# Changes to a nanobody against an AlpA family regulator

The target was an AlpA family transcriptional regulator from Achromobacter, or possibly one domain of it. The modelled site lay along a helical stretch near the C-terminus, together with an internal loop and the N-terminal segment.

Target sequence: MLEPDMPPSYPPRLIAIEDVRRILGLKNSAIHAKVASGELPAPIKFGESRRAAARWIESEIACYVMAKAAARRVFNAAPSDETA

Starting nanobody: QVQLQESGGGLVQSGGSLRLSCAASRNLSGFVLMGWYRQAPGNQRELVASIEIFGGTRYVDSVKGRFTISRDIAENTVYLQMNSLNPEDTAVYYCKGVSPVLGQLEEYWGKGTQVTVSS

Folding the sequences together gives this model.
């Protein structure tokens, strides 16, 4: 997002579940549960079978991490406390 | 320029309901987190509820089961449905959006809308 009026870099970078595990520090079962609940964006599937290759858009995973960081800051802050 | 505009506040009797709206001047996909905060007189502004870019929601304990945060992406609007209101919910309610800008998280605030719950 160096220039907000310009489209993102193309092509968007796709990553496999191995990369998502590494980025998030989660196991496959946790990743699939978060996709099923809608918390994590669903992967792009290359085919209709259950075994079809699945890939995530890397920037969406990054946005998910940033959302969690922002949420941590607001939910972990002590109430009415002035300290940083 | 990002602008957030709250509406839907007003006076309501205890046990009543209100729906607050927060209209954004840009696509909601530009915010990794949006939320509602409230501030009663003499108190610090406190978080009420948040919604993440992909739909995850969280609530503070005092409003769980009574308040629902939601959004309409097509209308660039975030909502707070407030049910079973009581006088301790009286406050100015603020919309906040958090957006990544050049590797930092920038916060944007609305001007607030008053909610008054009479007994």
């Amino acid at each position: 997002m160096l220039e907000p009026d310009m489209p993102p870099s193309y092509p968007p970078r796709l990553i496999a579940i191995e990369d998502v595990r590494r980025i998030l520090g989660l196991k496959n079962s946790a990743i699939h549960a978060k996709v099923a609940s809608g918390e994590l964006p669903a992967p792009i599937k290359f085919g209709e079978s259950r075994r079809a290759a699945a890939r995530w858009i890397e920037s969406e995973i990054a946005c998910y991490v940033m959302a969690k960081a922002a949420a941590r800051r607001v939910f972990n802050a002590a109430p009415s406390d002035e300290t940083a | 320029q990002v602008q957030l505009q709250e509406s839907g506040g007003g006076l309501v009797q205890s046990g009543g309901s209100l729906r607050l709206s927060c209209a954004a001047s840009r696509n909601l996909s530009g915010f990794v987190l949006m939320g509602w905060y409230r501030q009663a007189p003499g108190n610090q502004r406190e978080l009420v509820a948040s919604i993440e870019i992909f739909g995850g929601t969280r609530y503070v304990d005092s409003v769980k089961g009574r308040f629902t945060i939601s959004r309409d992406i097509a209308e660039n609007t975030v909502y707070l449905q407030m049910n079973s209101l009581n006088p301790e919910d009286t406050a100015v309610y603020y919309c906040k959006g958090v957006s990544p800008v050049l590797g930092q998280l920038e916060e944007y605030w609305g001007k607030g809308t008053q909610v008054t719950v009479s007994s």

Nothing here rests on binding measurements; every structure and outcome was computed. Numbering is sequential along each chain and follows no antibody scheme.

## Leu102Arg

Leu102Arg, in the binder's CDR3, was predicted to be neutral. Neither this design nor the starting nanobody could be placed reliably on the target, so there were no contacts to interpret. The start remained the running best.

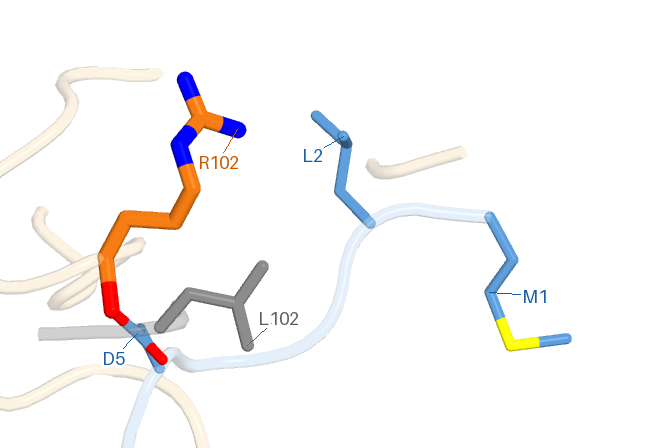
Leu102Arg, with the old side chain in gray, the new one in orange, and target Met1, Leu2 and Asp5 in blue. Here and below, any dashes link polar atoms that lie close in one sampled model; the text goes by what most predictions agree on, which may be fewer bonds.

## Val98Ile

Val98Ile, also in CDR3, was predicted to strengthen binding greatly and was carried forward. The nanobody now adopted a defined pose, with Ile98 against target Ala70. Alanine leaves room on a helix surface, and isoleucine's extra carbon may have filled space that valine could not reach.

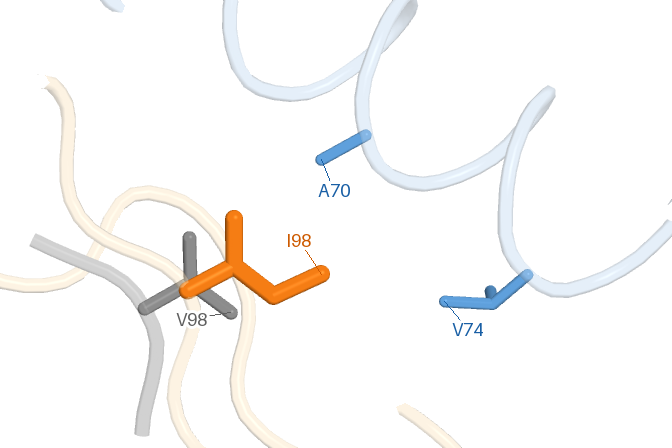
Val98Ile beside target Ala70 and Val74.

## Glu52Ser

With Glu52Ser in CDR2, the design was predicted to bind far more weakly than the running best. Glu52 had rested against target Ala67 and Lys68, forming a salt bridge with the lysine. Serine has neither that reach nor the charge, which probably explained why no reliable pose remained.

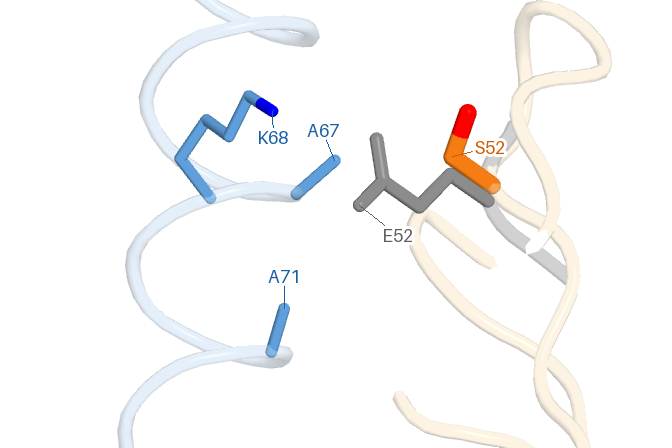
Glu52Ser with target Ala67, Lys68 and Ala71.

## Leu33Phe

The CDR1 change Leu33Phe was predicted to be tolerated, without gain, and was not kept. Both side chains covered target Ala70, Ala71 and Val74. This nonpolar patch apparently had room for a ring but offered it no new partner.

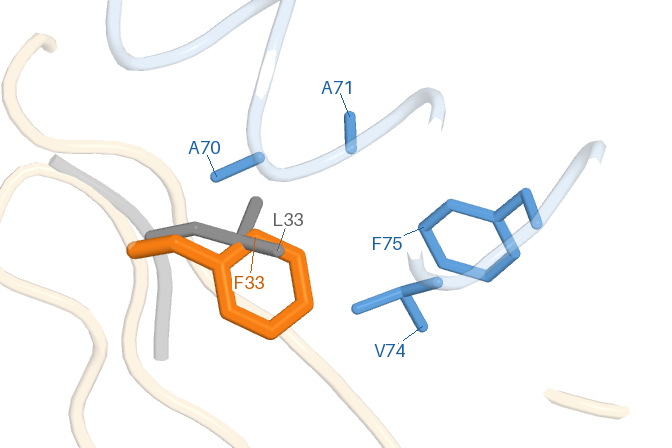
Leu33Phe with target Ala70, Ala71, Val74 and Phe75.

## Ile98Phe and Leu105Trp

Together, Ile98Phe and Leu105Trp in CDR3 were expected to hurt, and both were dropped. Binder position 98 exchanged target Ala70 for Val74. Trp105 retained target Ala69 and Ala70 and reached Met66, but lost the packing and backbone hydrogen bond that Leu105 had made with Arg73. Binder Pro100 also came away from Met66. The larger rings may have displaced the loop, though neither could be blamed individually.

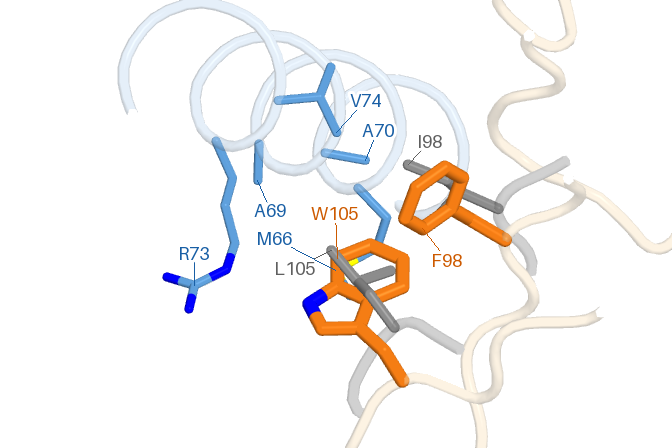
Ile98Phe and Leu105Trp among target Met66, Ala69, Ala70, Arg73 and Val74.

## Leu33Pro and Glu52Leu

Leu33Pro in CDR1 with Glu52Leu in CDR2 was predicted to be severely damaging. The nanobody no longer had a dependable placement. Leucine could not replace the salt bridge to target Lys68, while proline may have distorted the backbone and uncovered target Ala70, Ala71 and Val74.

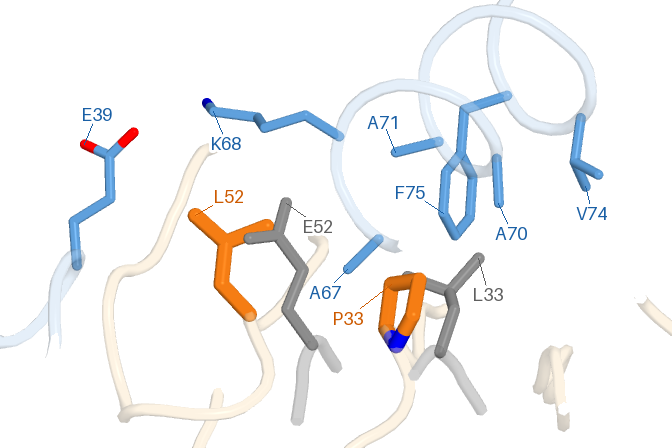
Leu33Pro and Glu52Leu with target residues including Ala67, Lys68, Ala70, Ala71 and Val74.

## Ser50Leu and Phe54Leu

The CDR2 pair Ser50Leu and Phe54Leu was predicted to weaken binding greatly. Ser50 had only grazed target Phe75, whereas Phe54 had nestled among target Pro41, Glu60, Cys63 and Tyr64. Afterwards the pose was uncertain. Losing the ring between loop and helix was a plausible cause, as was crowding at position 50.

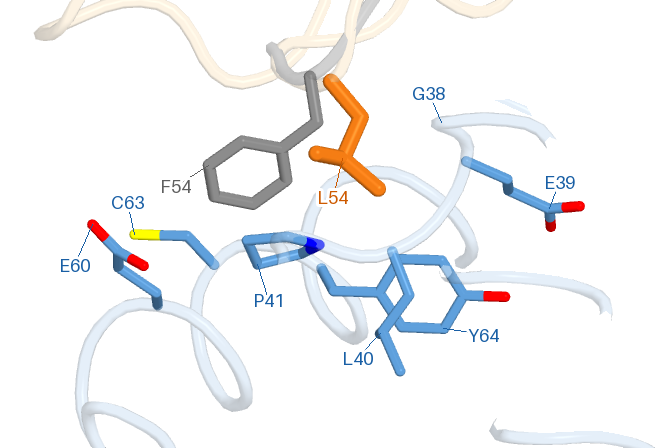
Phe54Leu laid onto the earlier design's pose, near target Pro41, Glu60, Cys63 and Tyr64.

## Arg58Ser

Arg58Ser in CDR2 was predicted to be deleterious. Both residues contacted target Phe75, so the contacts alone did not explain the loss. Arginine's long chain and flat guanidinium group may have covered more of the ring.

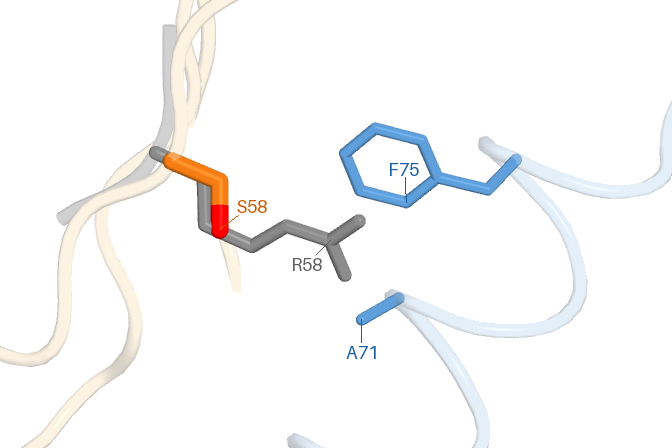
Arg58Ser beside target Ala71 and Phe75.

## Leu33Met and Ile53Leu

Combining Leu33Met in CDR1 with Ile53Leu in CDR2 was expected to hurt badly. Met33 still lay against target Ala70, Ala71 and Val74, but Leu53 only brushed target Cys63, where isoleucine had sat snugly, and binder Glu52 lost its contact with Ala67. Moving the side-chain branch at position 53 may have unsettled CDR2, although methionine could also have contributed.

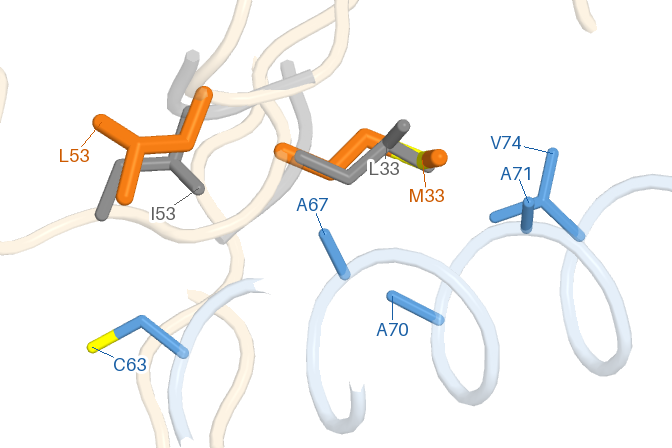
Leu33Met and Ile53Leu with target Cys63, Ala67, Ala70, Ala71 and Val74.

## Leu33Thr

On its own, Leu33Thr in CDR1 was predicted to be highly deleterious, leaving the Val98Ile design as the running best. No convincing pose emerged. Since leucine and phenylalanine had both served here, threonine was probably too short and polar for target Ala70, Ala71 and Val74.

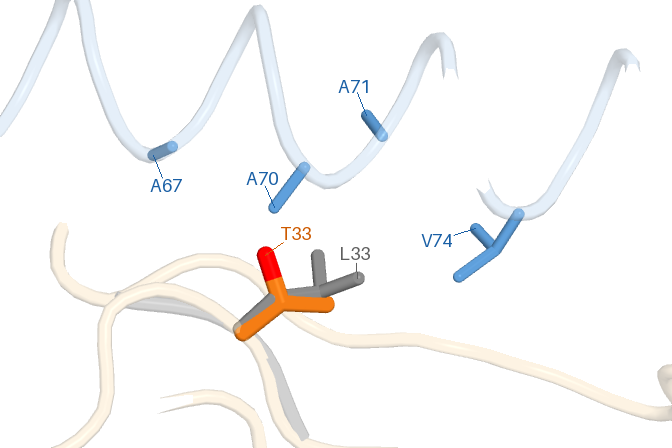
Leu33Thr laid onto the earlier design's pose, with target Ala67, Ala70, Ala71 and Val74.

## Gly30Asp and Glu107Asp

Gly30Asp in CDR1 and Glu107Asp in CDR3 were jointly predicted to be beneficial, and both entered the running best. Position 30 had no persistent target contact before or after. Asp107 preserved the salt bridge to target Arg73, while binder Lys96 now lay near that arginine, normally an unfavorable meeting of like charges. The shorter acid may have held the bridge better, or Asp30 may have restrained CDR1, but the contacts did not settle which change mattered.

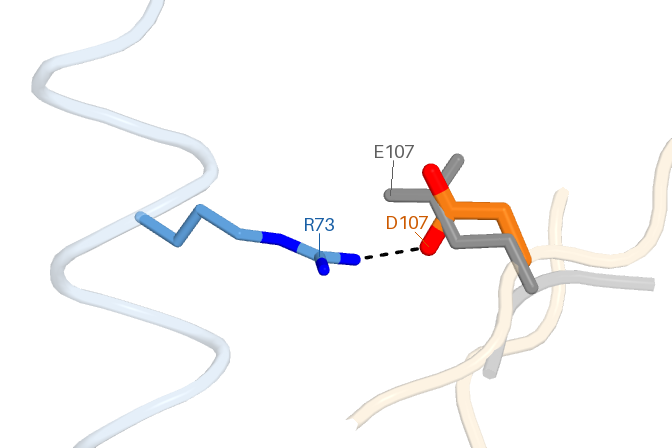
Glu107Asp beside target Arg73.

## Leu33Arg and Glu52Trp

The design carrying Leu33Arg in CDR1 and Glu52Trp in CDR2 was predicted to bind much more weakly, and its placement became unreliable. In the running best, Leu33 covered target Ala70 and Ala71, and Glu52 paired with target Lys68. Putting a charge over the alanines and replacing the acid with a bulky ring probably suited neither surface.

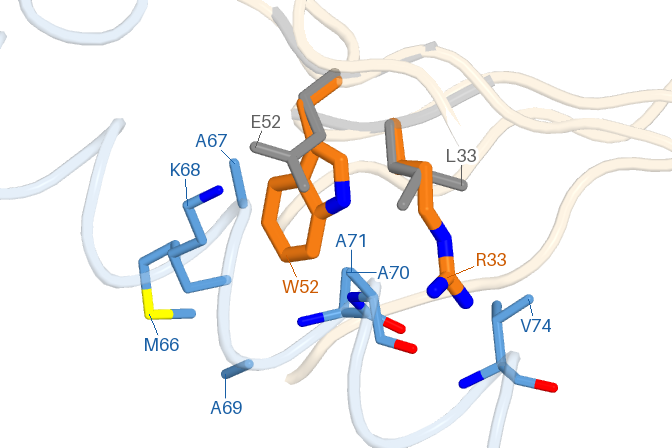
Leu33Arg and Glu52Trp laid onto the earlier design's pose, near target Ala67, Lys68, Ala70 and Ala71.

## Phe54Ile and Val101Leu

Phe54Ile in CDR2 with Val101Leu in CDR3 was predicted to be very damaging. Position 54 gave up target Pro41, Glu60, Cys63 and Tyr64 for Glu39, and the pose shifted. Binder Glu52 lost target Ala67, though Leu105 gained contact with Arg73. Position 101 stayed without a stable partner, so the missing ring seemed the likelier cause, but it was not tested alone.

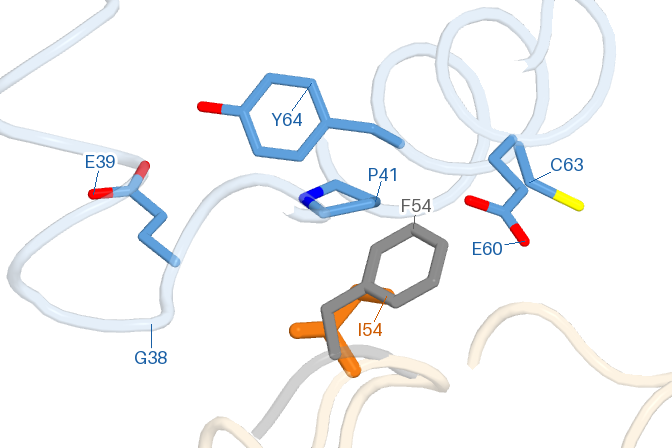
Phe54Ile with target Glu39, Pro41, Glu60, Cys63 and Tyr64.

## Gly56Thr

Gly56Thr in CDR2 was predicted to be advantageous and joined the running best. Glycine had made no lasting contact, whereas threonine lightly touched target Glu39 and Lys68. A small polar side chain could suit that charged rim, but with such marginal contacts, stiffening of the loop was also plausible.

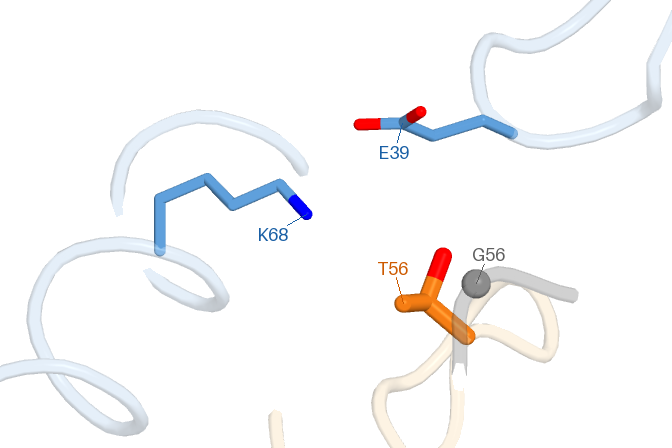
Gly56Thr beside target Glu39 and Lys68.

## Phe31Met and Ser50Thr

Phe31Met in CDR1 plus Ser50Thr in CDR2 was predicted to be neutral, so neither was retained. Position 31 made no consistent target contact in either form. Thr50 sat more fully against target Phe75 than serine had, presumably through its added methyl group, without a net gain for the pair.

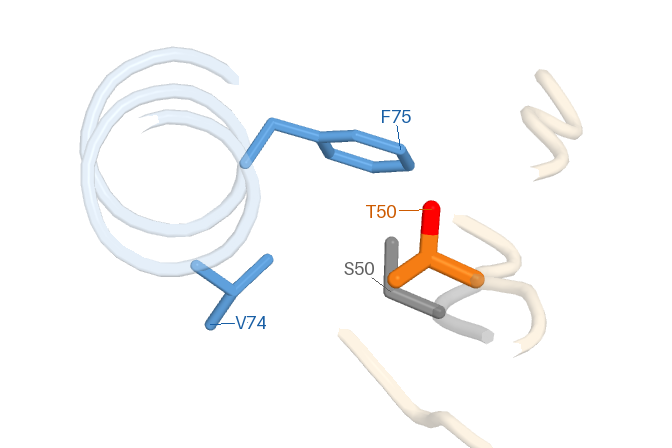
Ser50Thr with target Val74 and Phe75.

## Tyr59Met

In CDR2, Tyr59Met was predicted to leave binding about the same, and the running best stood. Tyrosine's glancing contact with target Phe75 disappeared, while binder Ser50 settled against that ring. Position 59 appeared to be peripheral.

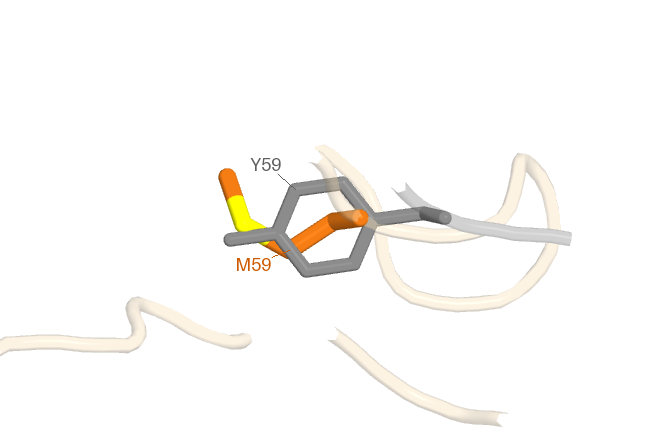
Tyr59Met, with no target residue close enough to be drawn.

## The overall best: Gly30Asp, Gly56Thr, Val98Ile and Glu107Asp

The best design carried these four changes and was predicted to bind far more tightly than the start, with moderate confidence in its modelled interface.

Final sequence: QVQLQESGGGLVQSGGSLRLSCAASRNLSDFVLMGWYRQAPGNQRELVASIEIFGTTRYVDSVKGRFTISRDIAENTVYLQMNSLNPEDTAVYYCKGISPVLGQLEDYWGKGTQVTVSS

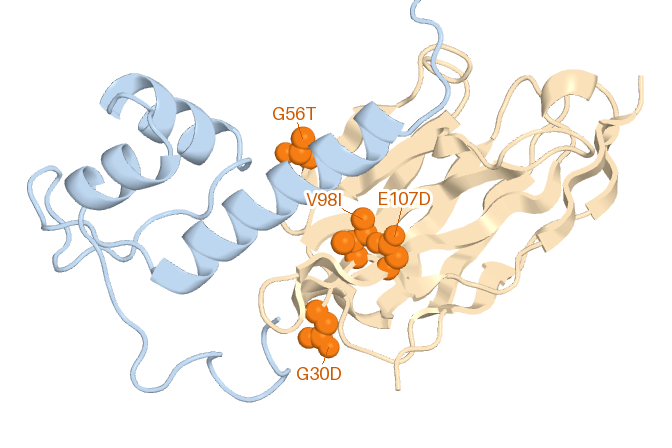
The final complex, with the target in pale blue, the binder in pale orange and side chains that differ from the start as orange spheres.

## What this target wants from a binder

The predictions favored nonpolar cover for the target's alanine-rich helix. Binder Ile98 on target Ala70 gave the clearest gain, and position 33 did best with leucine or phenylalanine over Ala70 and Ala71. Binder Val32, Pro100 and Leu105 gathered around target Met66, while framework Leu47 and the long side chain of Arg58 met target Phe75. Between loop and helix, the favored arrangement placed the aromatic Phe54 against target Pro41, Glu60, Cys63 and Tyr64, although that ring was only ever replaced alongside another change.

Complementary charges bordered this surface: binder Glu52 with target Lys68, an acid at binder 107 with target Arg73, and the untested binder Arg26 with target Glu3. A small polar threonine at position 56 was expected to help at the rim.

The predictions argued against removing the acid at binder position 52, shortening Arg58 to serine, or putting a small polar residue at 33. Paired changes also cautioned, less directly, against proline or arginine at 33, leucine at 50 or 53, aliphatic replacements for Phe54, and large aromatics at 98 and 105 together.